Self-study: what a nanobody needs to hold a DUF2249 domain

The target is a DUF2249 domain-containing protein from Holophagaceae, and the sequence shown may be one domain of it.

Target sequence: MTLPPWFDPAQVILSVDVTAMLAKGVHPLQAVRDTLDACAPGSIVELRSTFEPAPLLEVFRGLGMEVWCEGGPGAFHTCIRKSG

The binder is a nanobody of 122 residues, numbered here straight along its chain.

Starting binder sequence: QVQLQESGGGSVQPGGSLTLSCAASGYISSFYGIGWFRQAPGKENEGVAAIIPAFDETTYADSVKGRFTISRDNAKDTVYLRMNSLKPEDTAIYYCASFDLFRPPDDPYTYWGQGTQVTVSS

This is the structural model for those sequences.
Amino acid sequence: MTLPPWFDPAQVILSVDVTAMLAKGVHPLQAVRDTLDACAPGSIVELRSTFEPAPLLEVFRGLGMEVWCEGGPGAFHTCIRKSG
Amino acid sequence: QVQLQESGGGSVQPGGSLTLSCAASGYISSFYGIGWFRQAPGKENEGVAAIIPAFDETTYADSVKGRFTISRDNAKDTVYLRMNSLKPEDTAIYYCASFDLFRPPDDPYTYWGQGTQVTVSS
């Protein structure tokens, strides 16, 4: 429903459904990390999960990224923008 | 299968220091964080500090920043929580845990130690 004020769909370079990936036996960490390492400033990664991924949010804030997360039980949406 | 064993808890006066240790055995994937959670009587479990190897990061709860330091030995089988300037509100059972950043805390792959009591009172 809501999105961060800096959200730009043209800058989204990766969208991850965490539950779907884990169900297929593929852990999302490598794709998320590799994408954010290689991408240009301003690029956005999206995550969808059934829970609020609080430790992950703190990691990206510690890395200096812009982090936004909203939702409720069963449906959380996280946006991470690489700062420049 | 990961096993975690805490030690170092005890009673101290306000302003005192303690160092907790967590001995980890078994394989811990690079996808996992390892760190400390605490539960005070009548309160929900809260994260205190964690090491996140995949990103070379450490995290701290706001309530402990500047007072607590998490570290890991060179063999990567022991994690320490050095707690300085302790306050009565730090009184809790402290649990070592290994957890997946992309899974909820109640996931079957979250591993918990047995807990060690820290009491801060005069």
């Amino acid at each position: 429903m809501t999105l961060p004020p800096w959200f730009d769909p043209a800058q989204v370079i990766l969208s991850v459904d965490v539950t779907a990936m884990l169900a297929k036996g593929v852990h999302p960490l490598q794709a998320v990390r590799d994408t954010l390492d290689a991408c240009a400033p301003g690029s956005i990664v999206e995550l969808r999960s059934t829970f609020e991924p609080a430790p992950l949010l703190e990691v990206f804030r510690g890395l200096g990224m812009e982090v936004w997360c909203e939702g409720g039980p069963g449906a959380f949406h996280t946006c991470i923008r690489k700062s420049g | 299968q990961v096993q975690l064993q805490e030690s170092g808890g005890g009673s101290v006066q306000p302003g005192g220091s303690l160092t907790l240790s967590c001995a980890a055995s078994g394989y811990i994937s690079s996808f996992y964080g390892i760190g400390w959670f605490r539960q005070a009587p009548g309160k929900e479990n809260e994260g205190v500090a964690a090491i996140i190897p995949a990103f070379d990061e450490t995290t701290y709860a706001d309530s402990v920043k500047g007072r607590f330091t998490i570290s890991r030995d060179n063999a990567k089988d022991t994690v320490y929580l050095r707690m300085n300037s302790l306050k009565p509100e730090d009184t809790a059972i402290y649990y070592c845990a290994s957890f997946d950043l992309f899974r909820p805390p109640d996931d079957p792959y979250t591993y918990w130690g047995q807990g060690t009591q820290v009491t801060v009172s005069s």

The site on the target is mostly greasy. Helices supply V18, P28, L29, V32, L56, V59, F60 and L63, along with the polar Q30 and the positively charged R33. Loops add H27, F51, E52 and P53, and a strand adds L47. On the starting binder, F55 in CDR2 touches target L29, R33, V59, F60 and L63, while F102 in CDR3 sits among V18, H27, P28, L29, V32 and L56. Smaller contacts surround these two rings. The structures and the binding changes alike are computed by a model that judges predicted interfaces; nothing here is measured, and whether any design really binds is unknown.

Problem: The first mutant carries F31S, A54Y, L101I and R103I. In the parent, the starting binder, F31 touches target H27 and L29. A54 touches L29, and its backbone hydrogen-bonds to R33. L101 rests on P55 and L56, and R103 on L22. Does the mutant gain or lose?

Solution: It loses heavily: the set is predicted to be strongly damaging, and the parent stays. The model no longer settles on a trustworthy arrangement, so there are no new contacts to read. Serine takes an aromatic ring away from a greasy patch, which may contribute, but four substitutions arrive together and none can be singled out.

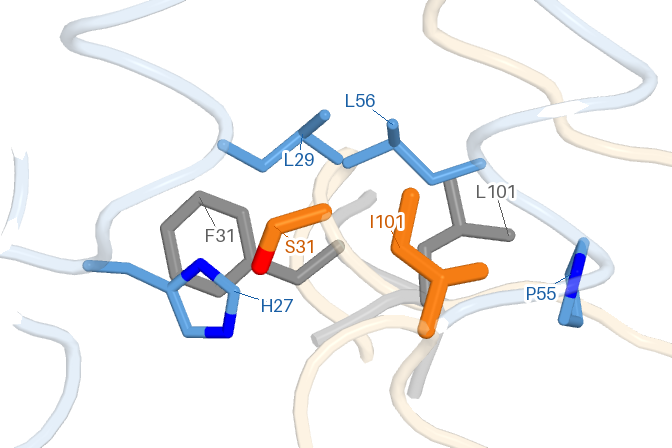
Binder substitutions F31S and L101I near target H27, L29, P55 and L56, with the old side chains in gray, the new ones in orange and the target's residues in blue. Each close-up shows one of several predicted models, with close polar atoms joined by dashes; the text goes by what most predictions agree on, which may be fewer bonds.

Problem: The next mutant combines F55V, E57D, F102H and P104S. Both large CDR2 and CDR3 rings change: F55 over L29, R33, V59, F60 and L63, and F102 among V18, H27, P28, L29, V32 and L56. E57 touches L63 and P104 touches F51. What should we expect?

Solution: Predicted affinity is much lower, and the starting binder remains the parent. Again the binding arrangement is too uncertain to give reliable contacts. A likely reason is that valine is smaller than phenylalanine and histidine more polar, both poor replacements on a greasy surface, though the shares of the four changes are unknown.

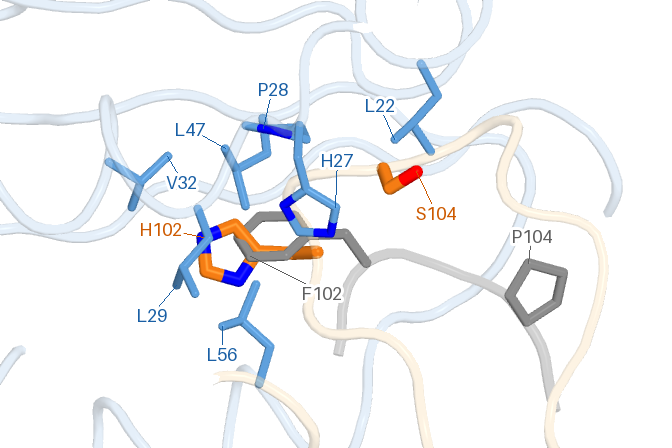
Binder substitutions F102H and P104S, laid onto the parent's pose, near target L22, H27, P28, L29, V32, L47 and L56.

Problem: Now a single substitution, S30E, in CDR1. The parent's S30 only grazes target L29. Does a longer, negatively charged side chain help or hurt here?

Solution: S30E is predicted to be advantageous, and the mutant becomes the new parent. E30 makes light contact with L29, Q30 and R33. Elsewhere, F55 also reaches L56 and E57 also reaches V59. The probable reason is charge: glutamate is negative and the target's R33 is positive.

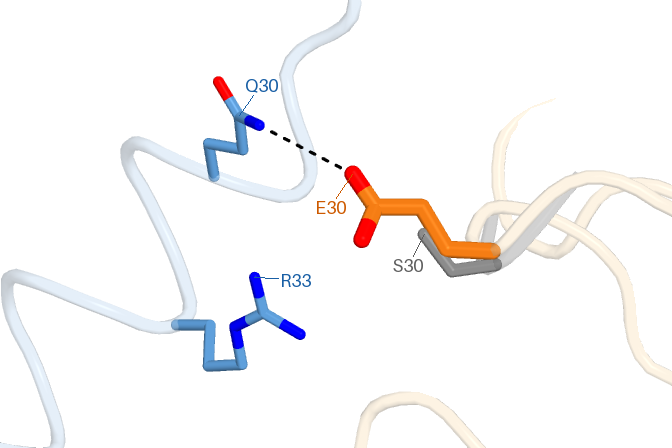
Binder substitution S30E near target Q30 and R33.

Problem: With E30 in place, the next mutant carries F31Y and F102Y. Each substitution keeps an aromatic ring and adds a hydroxyl. F31 touches H27 and L29; F102 sits among V18, H27, P28, L29, V32 and L56. Is so small a change tolerated?

Solution: It is not; the pair is predicted to be strongly damaging, and the E30 parent is kept. The model finds no arrangement it can trust. The added polar hydroxyls may suit these greasy surroundings badly, but the test does not say which tyrosine matters more.

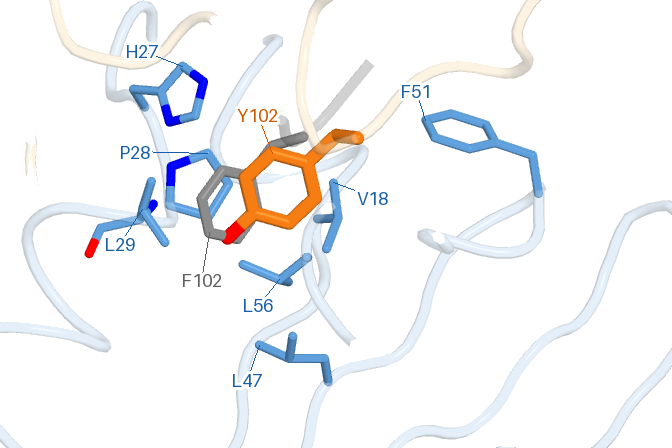
Binder substitution F102Y near target V18, H27, P28, L29, L47, F51 and L56.

Problem: F102I and P104I try the opposite idea, staying greasy but giving up the ring at F102. The parent's F102 has the same broad set of contacts as before, and P104 touches target F51. Can isoleucine stand in?

Solution: Predicted affinity falls sharply, so the parent does not change. No dependable set of contacts emerges. Isoleucine is greasy but smaller than phenylalanine and not aromatic, which suggests that greasiness alone may not satisfy position 102. The simultaneous change at P104 keeps that conclusion tentative.

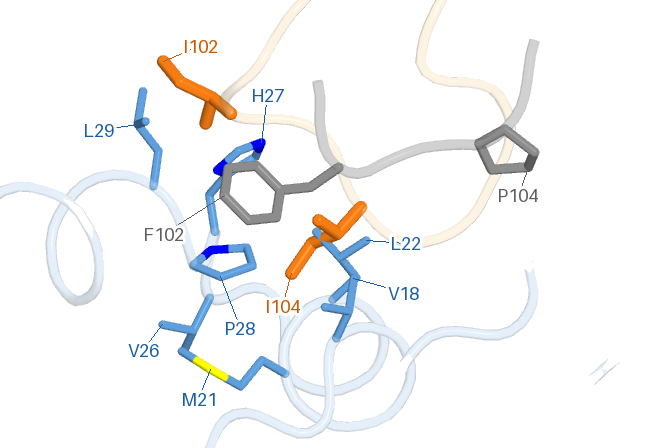
Binder substitutions F102I and P104I, laid onto the parent's pose, near target V18, M21, L22, V26, H27, P28 and L29.

Problem: The next mutant pairs A54V with F99W. A54 touches L29 and its backbone hydrogen-bonds to R33; F99 rests on target P55. Both new side chains are larger. Is there room for them?

Solution: The model's answer is discouraging: the combination is predicted to be strongly damaging, and the parent stands. The predicted interface is not reliable enough to show where either new side chain goes. The extra size of tryptophan could be a problem beside P55, but this pair cannot separate it from the valine.

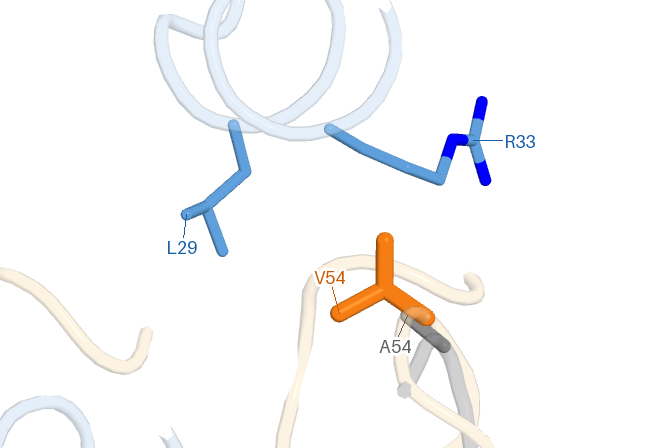
Binder substitution A54V near target L29 and R33.

Problem: A54V returns, this time with R103Y. The parent's R103 touches target L22, and A54 has the contacts just described. Does a different partner change the result?

Solution: The mutant is predicted to be damaging, though less severely than the previous pair, and the parent is retained. Here the contacts can be read. V54 touches R33, and Y103 turns to F51. F31 adds Q30, while L101 adds L29 and a backbone-to-backbone hydrogen bond with L56. Against this, E57 loses V59, and D100 loses both its contact and its hydrogen bond with H27. Those losses may outweigh the gains.

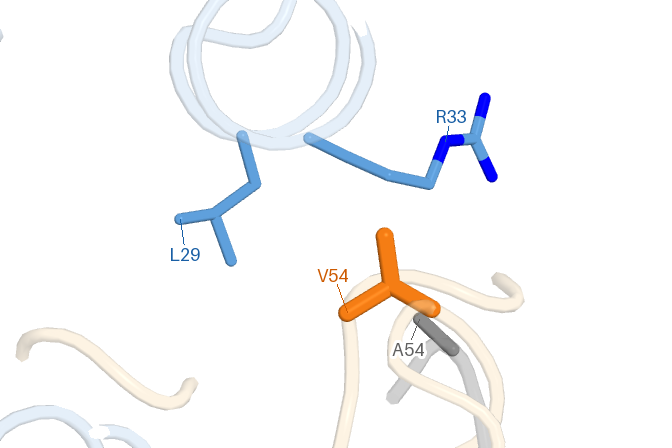
Binder substitution A54V, from the mutant that also carries R103Y, near target L29 and R33.

Problem: E30S and P53I come next. E30 lightly touches L29, Q30 and R33, while P53 has no steady contact with the target. Since E30S restores the original serine, this mutant differs from the starting binder only by P53I. How does it fare?

Solution: It is predicted to be strongly damaging, and E30 stays in the parent. The model cannot place the mutant confidently. Losing the negative charge near R33 may cost something, but the starting binder also has S30 and still gives a readable interface. That points to P53I for the larger part of the loss, although contacts do not explain why.

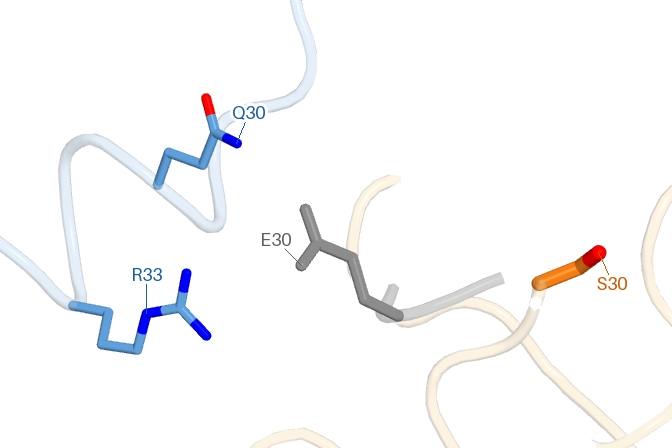
Binder substitution E30S, laid onto the parent's pose, near target Q30 and R33.

Problem: Four substitutions now go together: A54V, E57V, R103Y and P105I. A54 touches L29 and R33, E57 touches V59 and L63, R103 touches L22, and P105 has no steady target contact. Two of the four have already been tried as a pair. What do E57V and P105I add?

Solution: This time the mutant is predicted to be advantageous, and all four substitutions pass into the new parent. V54 touches L29 and R33, V57 keeps V59 and L63, Y103 meets F51, and I105 gains P55. L101 again adds L29 and the backbone hydrogen bond with L56, and F31 again adds Q30. F55 gives up L63, and D100 gives up H27. Because A54V and R103Y without the other two are predicted to be damaging, E57V and P105I together appear to tip the balance, plausibly by putting greasy side chains against greasy target residues.

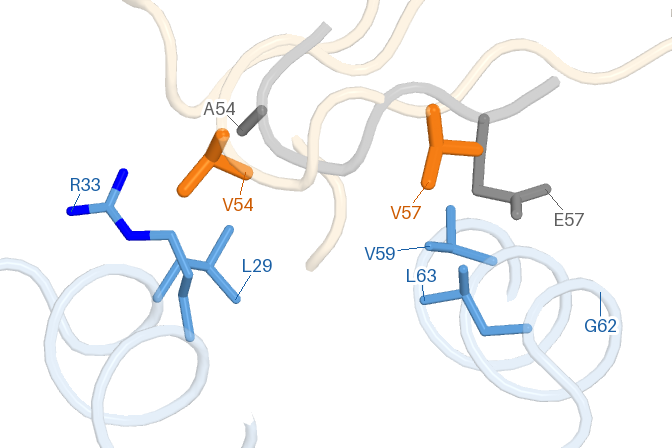
Binder substitutions A54V and E57V near target L29, R33, V59, G62 and L63.

Problem: The next mutant has I52K, F55P, L101V and P104T. I52 touches V59; F55 touches L29, R33, L56, V59 and F60; L101 touches L29 and L56 and shares a backbone hydrogen bond with L56; P104 touches F51. Can the new parent absorb this?

Solution: It cannot, according to the model: predicted affinity is far lower, and the parent is unchanged. No contacts can be assigned with confidence. Lysine brings a charge to greasy V59, and proline removes the ring of F55; either could contribute, and neither is isolated.

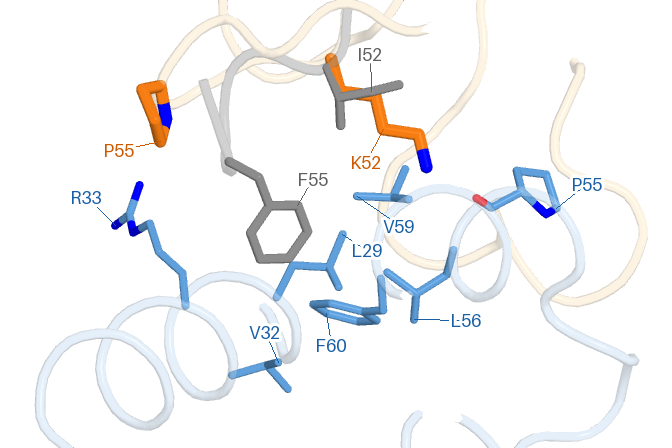
Binder substitutions I52K and F55P, laid onto the parent's pose, near target L29, V32, R33, P55, L56, V59 and F60.

Problem: F31S, F55M, F102G and I105Y are made together. F31 touches H27, L29 and Q30. F55 spans L29, R33, L56, V59 and F60. F102 touches V18, P28, L29 and L56, and I105 touches P55. Is methionine at position 55 enough to hold things together?

Solution: Not in this company. The set is predicted to be strongly damaging, leaving the parent as it was and the binding arrangement unresolved. Three aromatic rings disappear from the greasy site at once, a likely cause of the loss, but methionine is never tested alone.

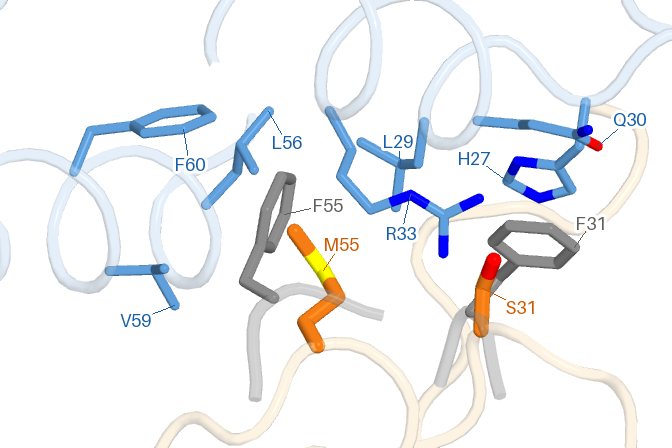
Binder substitutions F31S and F55M, laid onto the parent's pose, near target H27, L29, Q30, R33, L56, V59 and F60.

Problem: A gentler-looking set follows: F55L, F99Y, Y103S and I105L. F55 has the same five contacts, F99 and I105 both touch P55, and Y103 touches F51. Does keeping leucine at 55 and 105 preserve binding?

Solution: The prediction is a large loss, and the parent remains. The model offers no convincing interface for the mutant. Serine is too small and polar to replace the ring that meets F51, and leucine is not aromatic like F55; these are possible reasons, not separate verdicts.

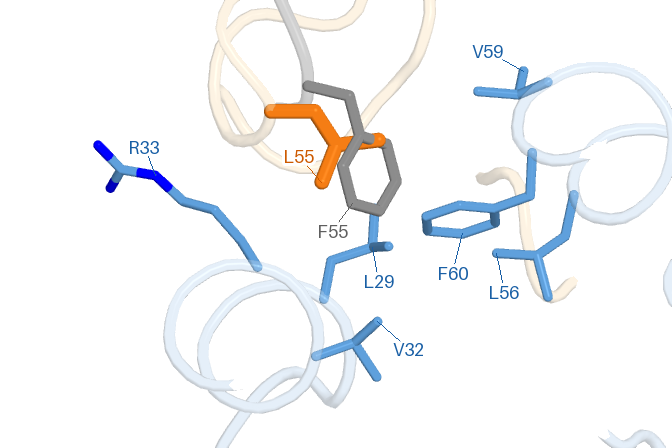
Binder substitution F55L near target L29, V32, R33, L56, V59 and F60.

Problem: In CDR1, E30F and F31M swap a charge for a ring and a ring for a flexible greasy chain. E30 lightly touches R33, and F31 touches H27, L29 and Q30. Is the exchange worthwhile?

Solution: The pair is predicted to be damaging, but not drastically so, and the parent keeps E30 and F31. F30 has no steady target contact. M31 holds H27 and L29 but loses Q30. D100 regains its contact and hydrogen bond with H27, and F102 adds L47, yet these gains do not rescue the prediction. Removing the negative charge near R33 is one plausible cost.

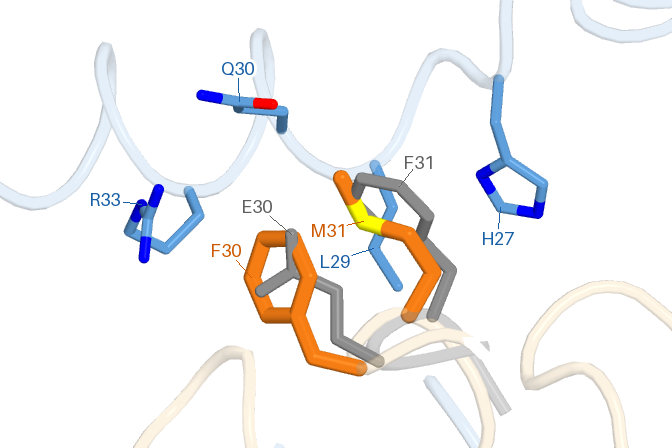
Binder substitutions E30F and F31M near target H27, L29, Q30 and R33.

Problem: F102E is tested alone. The parent's F102 touches V18, P28, L29 and L56. What happens when a charge replaces that ring?

Solution: F102E is predicted to be strongly damaging, and F102 stays. No trustworthy arrangement remains. With nothing else altered, the loss belongs to this substitution, and a negative charge among greasy residues is the likely reason.

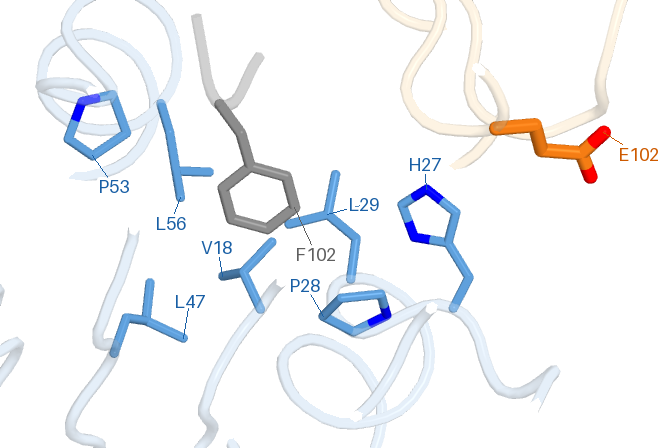
Binder substitution F102E, laid onto the parent's pose, near target V18, H27, P28, L29, L47, P53 and L56.

Problem: F102S asks a related question at the same position, against the same four contacts. Is a small, uncharged side chain tolerated?

Solution: It is not; predicted affinity is again much lower, and the parent is kept. The interface cannot be modelled with confidence. Serine has no charge, so charge cannot be the whole story: the missing greasy bulk probably matters too.

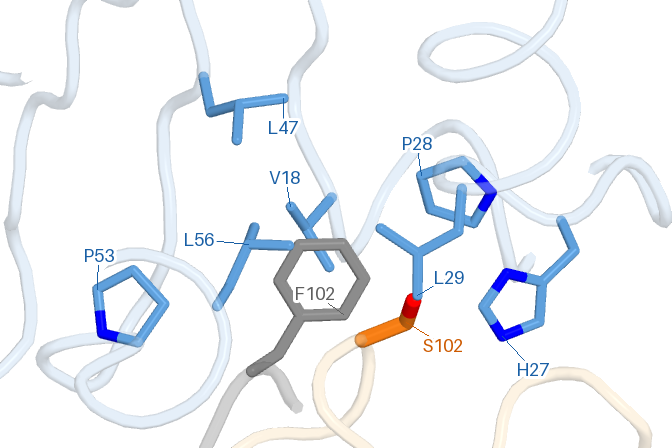
Binder substitution F102S, laid onto the parent's pose, near target V18, H27, P28, L29, L47, P53 and L56.

Problem: Y103R and P104L alter two neighbours that both touch target F51. Arginine restores the original residue at 103, while leucine is new at 104. Does the mutant hold?

Solution: The pair is predicted to be strongly damaging, so Y103 and P104 remain. The new contacts are too uncertain to describe. Losing the aromatic ring beside F51 may hurt, but arginine is acceptable in the starting binder, so P104L or the combination could equally be responsible.

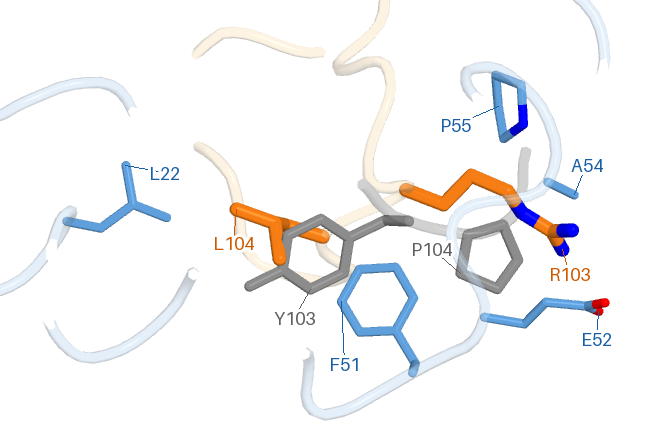
Binder substitutions Y103R and P104L near target L22, F51, E52, A54 and P55.

Problem: T58I and P108E sit at positions without steady target contacts in the parent. Can such substitutions matter?

Solution: Together they are predicted to be advantageous, and both enter the new parent. Neither I58 nor E108 gains a steady contact with the target, so the contacts do not explain the improvement, nor do they show which substitution provides it.

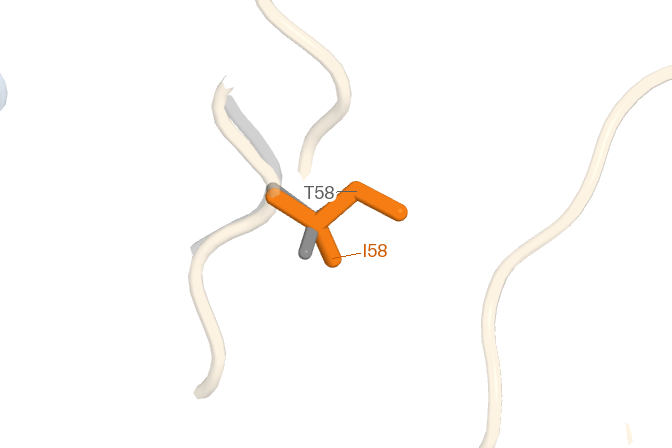
Binder substitution T58I, with no target residue close enough to be drawn.

Problem: D100V and Y109M change two CDR3 residues. D100 only grazes P55, and Y109 touches F51. Are they dispensable?

Solution: Apparently not as a pair: the mutant is predicted to be strongly damaging, and the parent is left intact. No reliable pose is found. Methionine lacks the aromatic ring that tyrosine offers F51, a possible reason, but D100V may also contribute.

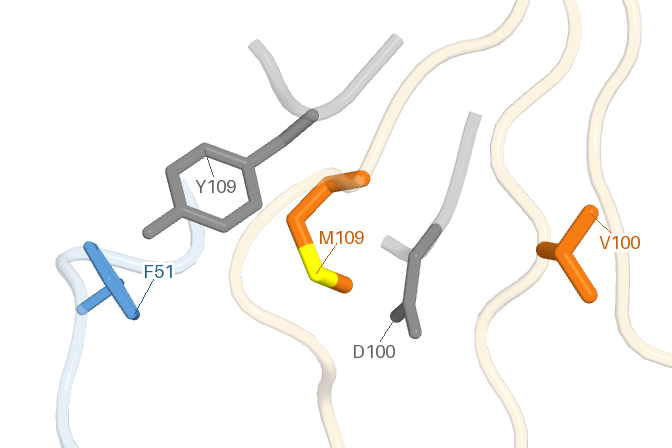
Binder substitutions D100V and Y109M, laid onto the parent's pose, near target F51.

The best design overall is therefore the mutant that adds T58I and P108E to S30E, A54V, E57V, R103Y and P105I. Its predicted affinity is far higher than the starting binder's, and its interface is modelled with confidence, including a salt bridge between E30 and target R33.

Final binder sequence: QVQLQESGGGSVQPGGSLTLSCAASGYISEFYGIGWFRQAPGKENEGVAAIIPVFDVITYADSVKGRFTISRDNAKDTVYLRMNSLKPEDTAIYYCASFDLFYPIDDEYTYWGQGTQVTVSS

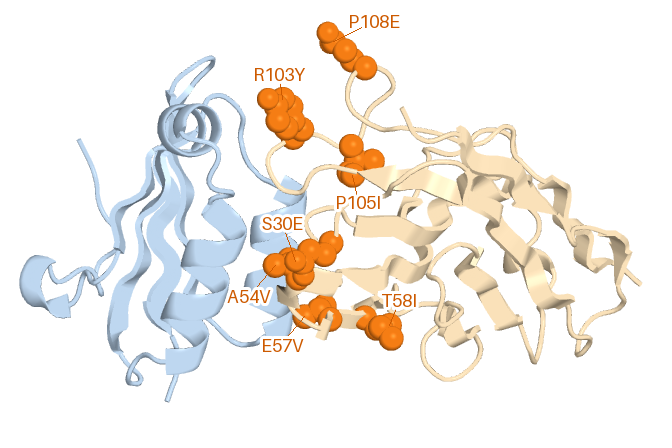
The whole final complex, with the target in pale blue, the binder in pale orange and the side chains that differ from the start as orange spheres.

What does this target want from a binder? The predictions favor a large aromatic, greasy side chain at 102, facing V18, P28, L29 and L56. Every replacement tried there fails, and glutamate and serine fail on their own. They also favor phenylalanine at 55, across L29, V32, R33, L56, V59 and F60, though its replacements are only tested in groups. F31 likewise looks worth keeping beside H27, L29 and Q30.

A negative charge at 30 suits R33, the clearest single gain. Valine at 54 and 57, tyrosine at 103 and isoleucine at 105 work as a set; A54V and R103Y without the other two do not. Around them, the predictions favor keeping I52 on V59, F99 on P55, L101 on L29 and L56, and P104 and Y109 on F51, but no change at these positions is isolated. P53 also seems best left alone, despite lacking a steady contact. The gain from T58I and P108E remains unexplained. Above all, avoid putting charge or small polar side chains where the greasy core meets F102, and be wary of trimming the ring at F55.